Side-chain substitutions in a minibinder against a phage tail protein

The target is a phage tail protein, or possibly one domain of it. The site is a largely helical surface combining nonpolar and basic side chains, and the binder is a helical miniprotein of 90 residues. All structures and outcomes described here are model predictions, untested by experiment.

Target sequence: MHLSIDSLKEAGAFTGAPIEKEITWKQGDKELTATVYVRPLSYSTAVSDLLAMNGKVDGVAGRIAASIVDEEGKPVFTPADITGEADPGRGALDGNLTIALLTVIAEVNNLGKTTSSAN

Starting binder: SIEKAFAVLDFLAADEVRGNARPDEGYTEEDADRELETPLSERFFRLIFRAFGVEDEEEYRRLEEEGKRRAREVAREVLREIREARRRAQ

Folding the sequences together gives this model.
Amino acid sequence: MHLSIDSLKEAGAFTGAPIEKEITWKQGDKELTATVYVRPLSYSTAVSDLLAMNGKVDGVAGRIAASIVDEEGKPVFTPADITGEADPGRGALDGNLTIALLTVIAEVNNLGKTTSSAN
Amino acid sequence: SIEKAFAVLDFLAADEVRGNARPDEGYTEEDADRELETPLSERFFRLIFRAFGVEDEEEYRRLEEEGKRRAREVAREVLREIREARRRAQ
Repeated sequence: MHLSIDSLKEAGAFTGAPIEKEITWKQGDKELTATVYVRPLSYSTAVSDLLAMNGKVDGVAGRIAASIVDEEGKPVFTPADITGEADPGRGALDGNLTIALLTVIAEVNNLGKTTSSAN
Repeated sequence: SIEKAFAVLDFLAADEVRGNARPDEGYTEEDADRELETPLSERFFRLIFRAFGVEDEEEYRRLEEEGKRRAREVAREVLREIREARRRAQ
């Protein structure tokens, strides 16, 4: 490739570049699939410290909001979208979707860890 | 899958420790350990394991104890990383 900021961004060479992931969760009888983009924690450490909230539920919402972006790198959720405070009539984000999001966030942030070989 | 439950719990433990420790240089492993013994933490462990299919109480109790052990290790690792990063920034 030609070395440029754009080609390096496309190749994912910068730290903190969003990682494309597919998630699946059950909602009622249906199994739903979506594509999400996850920012690794190393990019968001300084930014997300301000999003950390008291209590475990608020902290979870803050982490999801900081980590899940669209393909342009913009946050998809606010913490209030996830907790339901943004629209009480709409309510909180689906529990299975929330767990699916946490699972993929954890997966992305564990990619750099050394794991024992099973053999 | 139980491995995914632990991955979620490990990530959240690390994230909580960072959120507490970065603004507070006095935050210690003992502070993190105290938080693990709260009723809120127990409810959260149960929520996560139940979401991954754990319904048996004996199995839950064993998994909860392992989850706490892992969270203590995570807290030690994260605090070590933060302290090292502070030294390198000097």

Initially, the binder's first helix lies against target Val60, Arg63 and the stretch from Leu102 to Asn109, while its third helix meets target Lys56, Val60 and Ile99. Each mutant is built on, and compared with, the current lead, at first the starting binder. All substitutions are in the binder, and target residues are identified as such.

1. The first mutant has arginine in place of Ala7, alanine in place of Phe11, valine in place of Ala13 and alanine in place of Ser41. Phe11 rests against target Arg63, Ile105, Ala106 and Asn109, while the others make little or no contact. The mutant ranks worse and cannot be placed reliably on the target. Losing the aromatic ring is a plausible cause, though it is not tested alone.

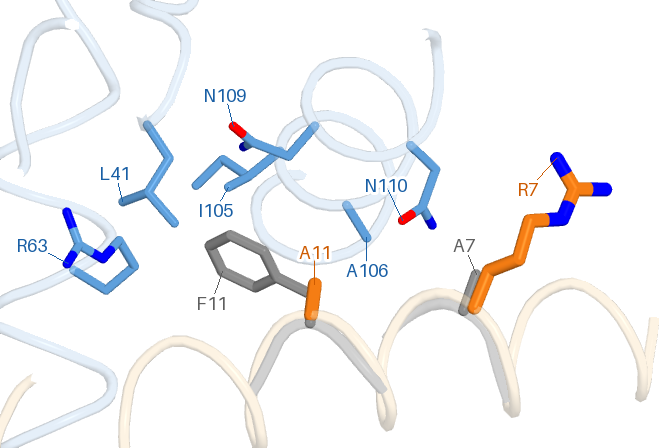
Alanine in place of Phe11 and arginine in place of Ala7, overlaid on the earlier pose near target Ile105, Ala106 and Asn109, with old side chains gray, new ones orange and target residues blue. In every panel, a dashed line is a polar contact in that particular model; the text follows the consensus of the predictions, so the two can differ.

2. Phenylalanine in place of Leu40 is paired with glutamine in place of Phe44. Both original residues lie against target Lys56, and Phe44 also covers target Val60. Predicted affinity falls, and the binding geometry is uncertain. A polar amide may be a poor cover for valine, although the added bulk at position 40 could also contribute.

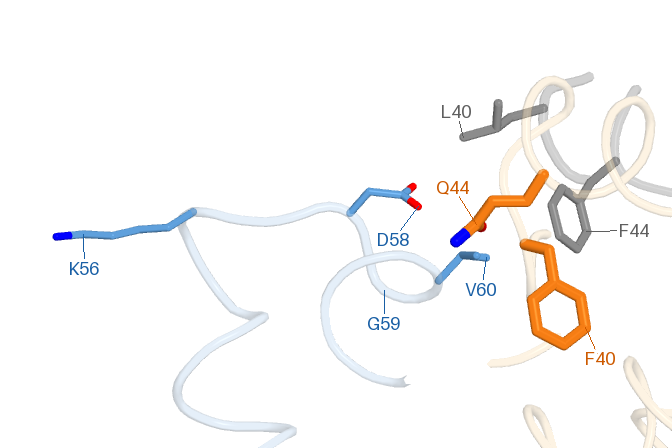
Glutamine in place of Phe44 and phenylalanine in place of Leu40, with target Lys56 and Val60.

3. This mutant carries leucine in place of Val8, isoleucine in place of Leu12, alanine in place of Glu35 and tyrosine in place of Phe52. On the target, Val8 contacts Leu102 and Thr103, Leu12 contacts Val60 and Leu102, Glu35 grazes Lys56, and Phe52 meets Ile99. The combination is predicted to be neutral. The interface changes are mostly conservative, but no dependable pose shows how they are accommodated.

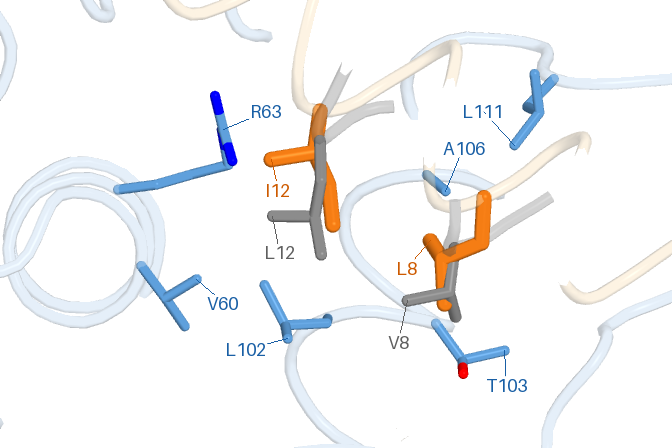
Leucine in place of Val8 and isoleucine in place of Leu12, with target Val60, Leu102 and Thr103.

4. Glutamine in place of Glu16 accompanies tyrosine in place of Arg22. Glu16 forms a salt bridge with target Lys56, and Arg22, in a loop, brushes target Thr45 and Asp49. The ranking hardly moves. The pose is uncertain, but the Lys56 bridge appears dispensable in this combination.

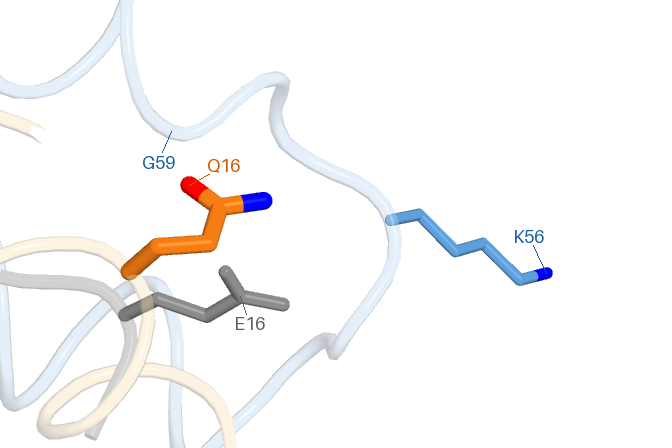
Glutamine in place of Glu16, with target Lys56 and Gly59.

5. Next come glycine in place of Ala7, which skims target Ala106 and Asn110, and methionine in place of Leu47, which has no stable contact. The modelled interaction gets stronger, and this mutant becomes the current lead. In a shifted pose, Gly7 remains marginal while Met47 reaches target Ile99. Binder Lys4 gains a salt bridge with target Glu107, and binder Phe52 leaves Ile99. Methionine's flexible reach may explain the gain, but neither substitution is isolated.

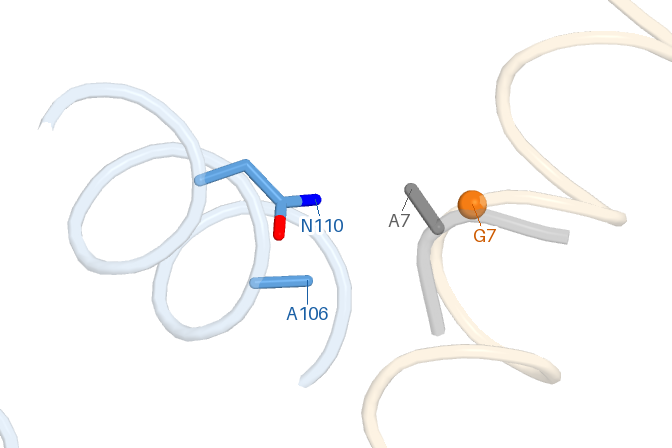
Glycine in place of Ala7, with target Ala106 and Asn110.

6. Alanine returns in place of Gly7, with isoleucine in place of Val8, leucine in place of Ile48 and lysine in place of Glu64. Gly7 lightly touches target Ala106 and Asn110, Val8 contacts target Thr103, Ile48 meets target Ile99, and Glu64 lacks a partner. Predicted affinity rises sharply, and all four are carried forward.

The pose shifts, with Ile8 spanning target Leu102 and Thr103, Leu48 keeping target Ile99, and Ala7 and Lys64 making no lasting contact. Binder Glu16 now pairs with target Arg63, Met47 adds target Thr98, and Phe52 regains target Ile99. The Lys4 bridge is lost, as is binder Leu12's contact with target Leu102. Fuller nonpolar packing and alanine's helix preference may both help, but their shares cannot be separated.

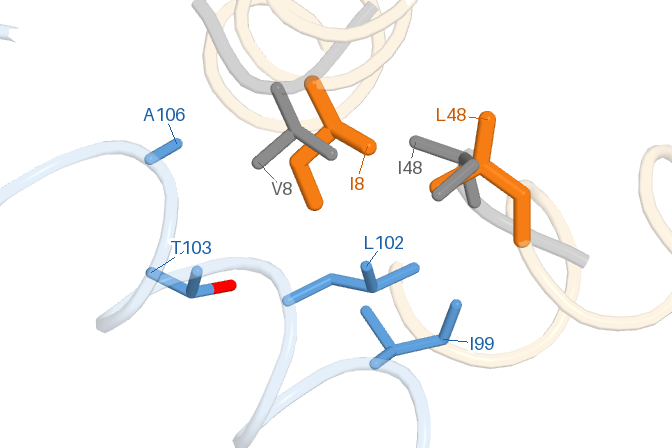
Isoleucine in place of Val8 and leucine in place of Ile48, with target Ile99, Leu102 and Thr103.

7. The substitutions are glutamate in place of Asp15, lysine in place of Glu35, glutamate in place of Phe44 and asparagine in place of Ala51. On the target, Asp15 pairs with Arg63, Glu35 grazes Asn54, Phe44 covers Val60 and Leu102, and Ala51 abuts Ile99. The mutant ranks far worse and lacks a reliable pose. Burying charged or polar groups against these aliphatic side chains would be costly, making positions 44 and 51 the likeliest causes.

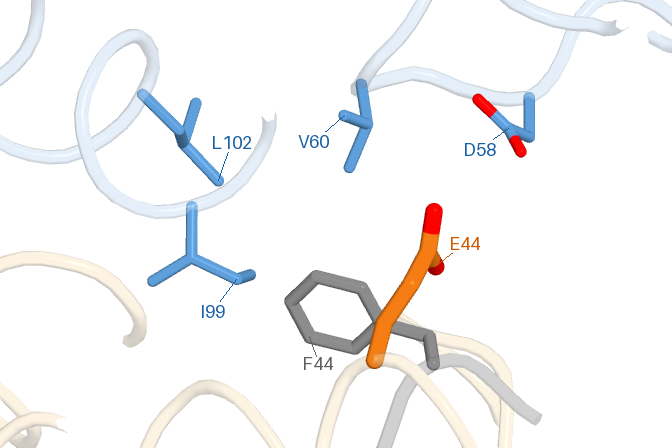
Glutamate in place of Phe44, with target Val60, Ile99 and Leu102.

8. Tryptophan in place of Phe11 is combined with glutamine in place of Ala51. Phe11 sits among target Leu41, Ile105, Ala106 and Asn109, and Ala51 against target Ile99. The pair is predicted to be strongly deleterious. No convincing pose emerges, and either larger side chain might overfill its space.

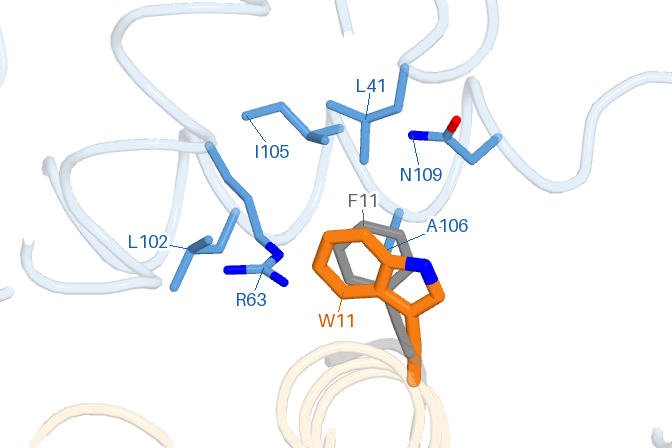
Tryptophan in place of Phe11, with target Leu41, Ile105, Ala106 and Asn109.

9. This mutant has isoleucine in place of Leu12, which leans on target Arg63, and lysine in place of Arg22, which now has no steady contact. It is markedly inferior by the score. The pose shifts, Ile12 scarcely reaches Arg63, and Lys22 remains unengaged. Branching near the backbone may fit this arrangement poorly, but Ile12 was part of the neutral mutant 3, so any penalty seems to depend on context.

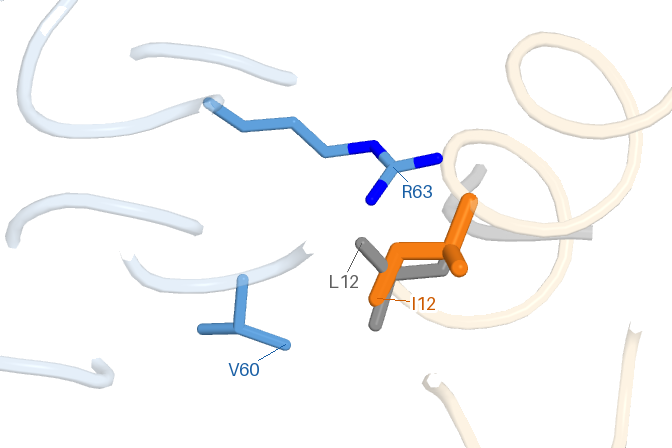
Isoleucine in place of Leu12, with target Val60 and Arg63.

10. The sole substitution is glutamate in place of Leu12, again the residue against target Arg63. The modelled interaction gets much weaker. Glu12 does form a salt bridge with Arg63 and touches target Leu102, but the pose shifts: binder Glu16 loses its own bridge to Arg63, and binder Ile8 and Phe44 both leave Leu102. The new charge apparently competes for an arginine already paired, at the expense of nonpolar packing.

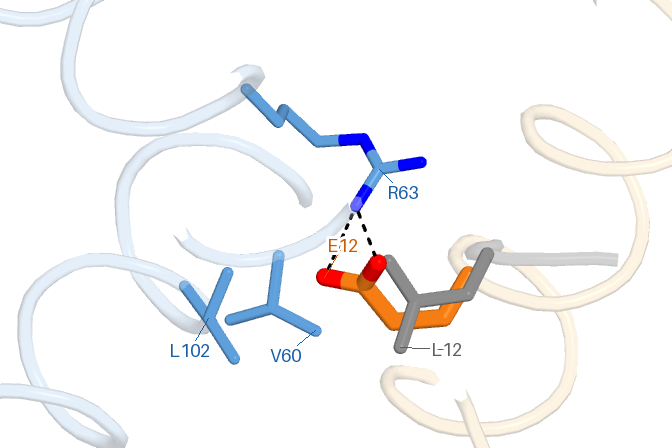
Glutamate in place of Leu12, with target Val60, Arg63 and Leu102.

11. Alanine in place of Leu12 comes with serine in place of Met47. Leu12 contacts target Arg63, and Met47 lies across target Gly95, Thr98 and Ile99. Predicted affinity falls steeply. The binder adopts a different pose, in which Ala12 only skims target Val60 and Leu102, and Ser47 hydrogen-bonds to target Asn96. That bond probably cannot repay the loss of two large nonpolar side chains.

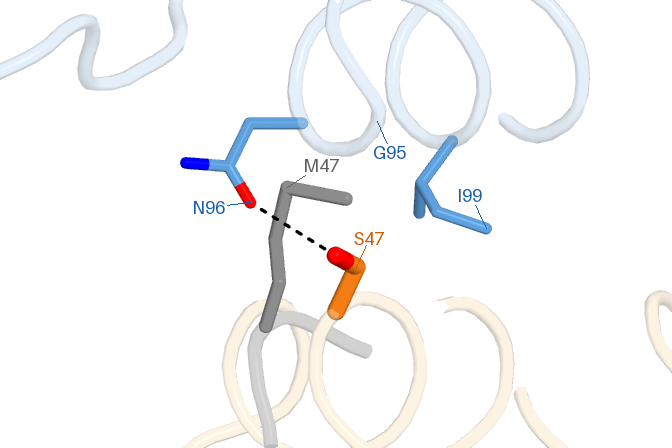
Serine in place of Met47, with the old binder overlaid on the new pose beside target Gly95, Asn96 and Ile99.

12. Here the only change is leucine in place of Pro39, a second-helix residue that just brushes target Asp58. It is predicted to be beneficial, and the mutant becomes the current lead. The pose shifts and Leu39 settles on target Gly59. Glycine leaves helix backbone exposed for a larger side chain to cover, which may account for the gain; removing proline could also steady the binder's helix.

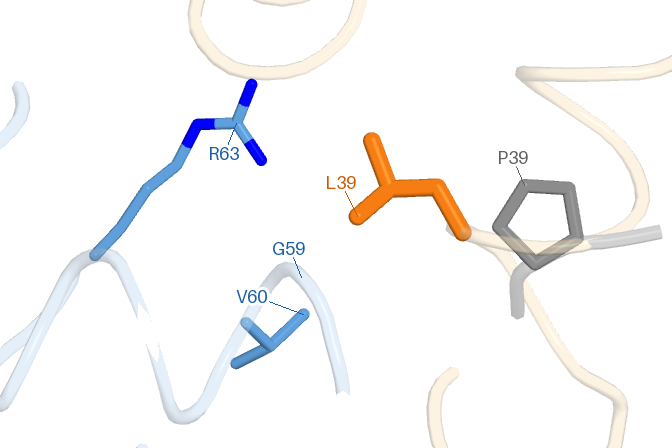
Leucine in place of Pro39, with target Gly59, Val60 and Arg63.

13. This mutant has valine in place of Ile8, proline in place of Leu39, leucine in place of Met47 and alanine in place of Leu48. On the target, Ile8 contacts Leu102 and Thr103, Leu39 covers Gly59, Met47 spans Gly95, Thr98 and Ile99, and Leu48 meets Ile99. It ranks much worse.

In the shifted pose Val8 keeps its partners, but Pro39 disengages, Leu47 misses Thr98, and Ala48 hardly reaches Ile99. Binder Glu16 loses its bridge to target Arg63, although binder Phe11 gains contact with that arginine and Leu12 with target Leu102. Thinner packing at several positions is the likely cause.

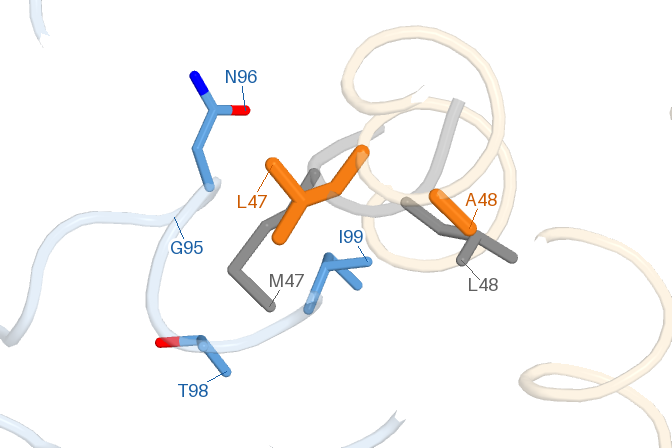
Leucine in place of Met47 and alanine in place of Leu48, with target Gly95, Thr98 and Ile99.

14. Glutamate in place of Leu12 is now joined by leucine in place of Ala14, isoleucine in place of Leu39 and phenylalanine in place of Leu48. Leu12 lightly touches target Val60 and Arg63, Ala14 has no partner, and Leu39 and Leu48 rest on target Gly59 and Ile99, respectively. The mutant is far inferior by the score, with an uncertain pose. Glu12 may suffice to explain this, given mutant 10, so the other substitutions cannot be judged.

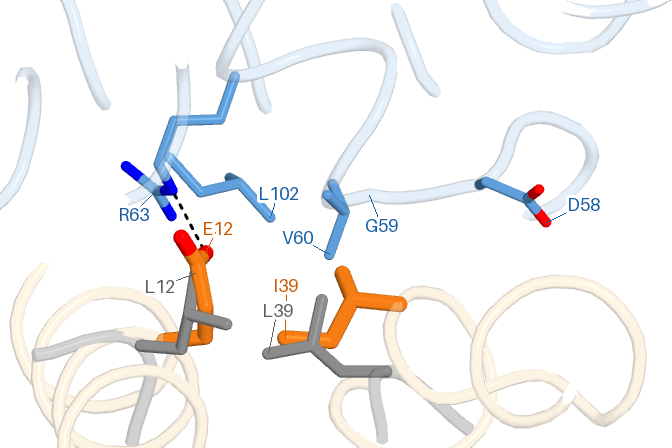
Isoleucine in place of Leu39 and glutamate in place of Leu12, with target Gly59, Val60 and Arg63.

15. Isoleucine in place of Ala32 and glutamate in place of Thr38 alter second-helix positions without steady target contacts. Predicted affinity is essentially unchanged, and the current lead stays. Neither new side chain engages the target, which probably explains the tolerance.

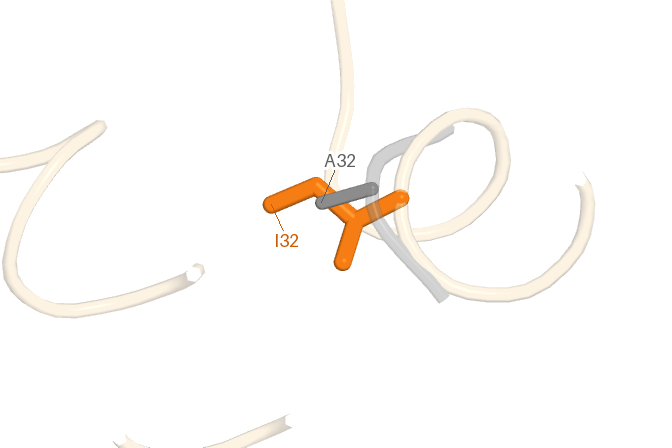
Isoleucine in place of Ala32, with no target residue near enough to show.

16. The next mutant has serine in place of Glu35, which by now makes no lasting contact. It ranks about level and is not retained. Ser35 is likewise unengaged, and a new contact between binder Leu39 and target Val60 brings no evident advantage.

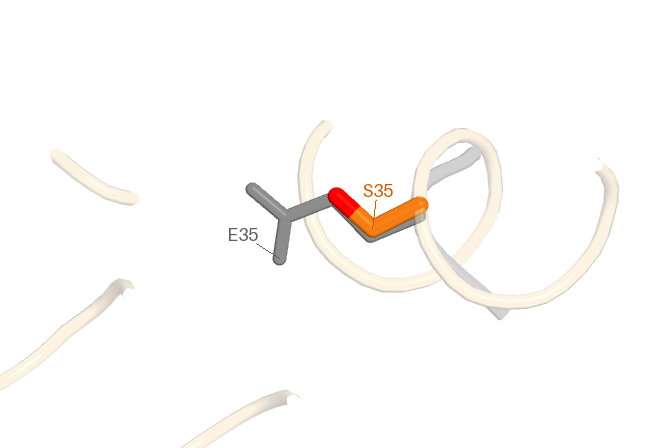
Serine in place of Glu35, with no target residue in range.

17. Alanine is put in place of Pro23, a loop residue with no regular target partner. The substitution is predicted to be neutral and is not kept. Ala23 also stays clear of the target, suggesting that the interface does not depend on proline's rigidity here.

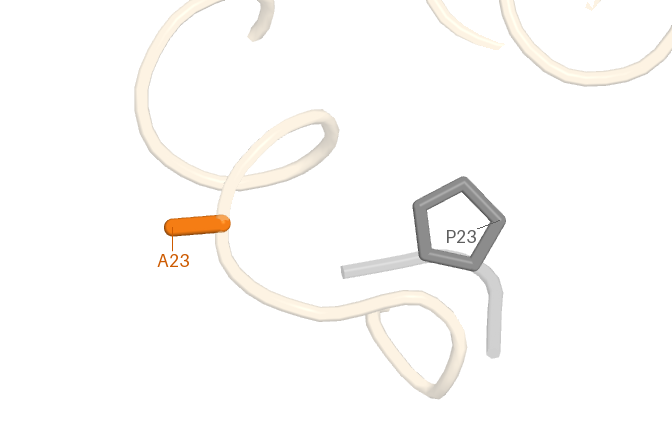
Alanine in place of Pro23, with the old binder overlaid on the new pose and no target residue nearby.

18. Glutamate in place of Asp33 lengthens a second-helix side chain that has no stable target contact. The modelled interaction stays much the same, as does the current lead. Glu33 preserves the charge and finds no partner, so little change is to be expected.

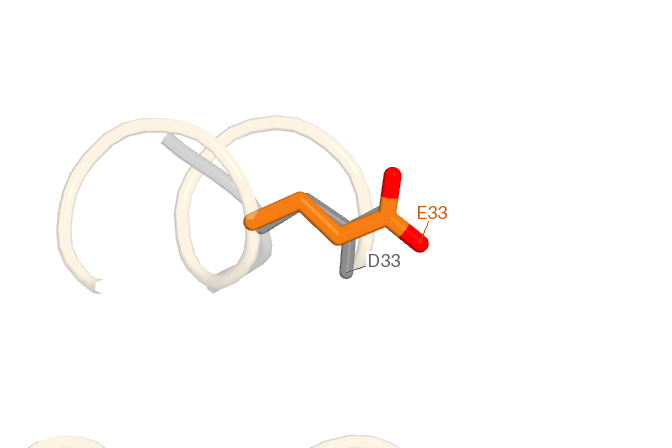
Glutamate in place of Asp33, with no target residue close enough to draw.

19. Histidine in place of Phe11 is paired with valine in place of Phe44. Phe11 contacts target Ile105, Ala106 and Asn109, and Phe44 covers target Val60 and Leu102. Predicted affinity falls greatly, and no pose can be trusted. Histidine is more polar and valine much smaller, so either could leave a nonpolar patch poorly covered.

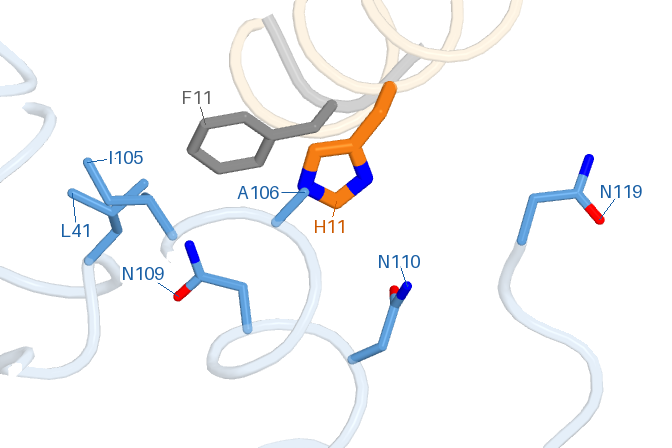
Histidine in place of Phe11, with target Leu41, Ile105, Ala106 and Asn109.

The best design overall is mutant 12, which ranks far better than the starting binder and has a confidently predicted interface. It carries isoleucine in place of Val8, leucine in place of Pro39, methionine in place of Leu47, leucine in place of Ile48 and lysine in place of Glu64.

Final binder: SIEKAFAILDFLAADEVRGNARPDEGYTEEDADRELETLLSERFFRMLFRAFGVEDEEEYRRLKEEGKRRAREVAREVLREIREARRRAQ

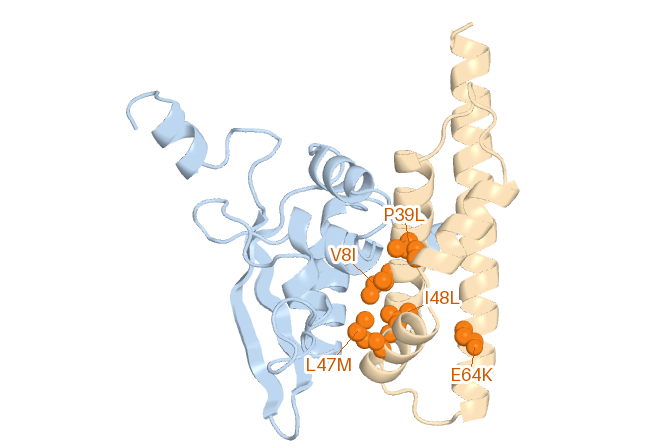
The final complex, with the target pale blue, the binder pale orange and side chains that differ from the start as orange spheres.

The predictions favor a broad, closely fitted nonpolar face. Binder Ile8 covers target Leu102 and Thr103, Leu39 covers target Gly59, and Met47 spans target Gly95, Thr98 and Ile99. Binder Leu48, Phe52 and the small Ala51 complete the packing around Ile99. Phenylalanine is favored at position 11, against target Ile105, Ala106 and Asn109, and at position 44, against target Val60 and Leu102. Every mutant altering either ring ranks worse, though always alongside other substitutions. Binder Asp15 and Glu16 supply acidic partners for target Arg63, while positions 23, 32, 33, 35 and 38 tolerate the changes tried away from the interface.

The models argue most directly against a further acid at position 12, where leucine is the safest choice. Less directly, they disfavor polar side chains at positions 11, 44, 47 and 51, extra bulk at 11 or 51, and smaller residues at 44, 47 or 48. A new salt bridge or hydrogen bond is not expected to compensate for lost nonpolar packing on this surface.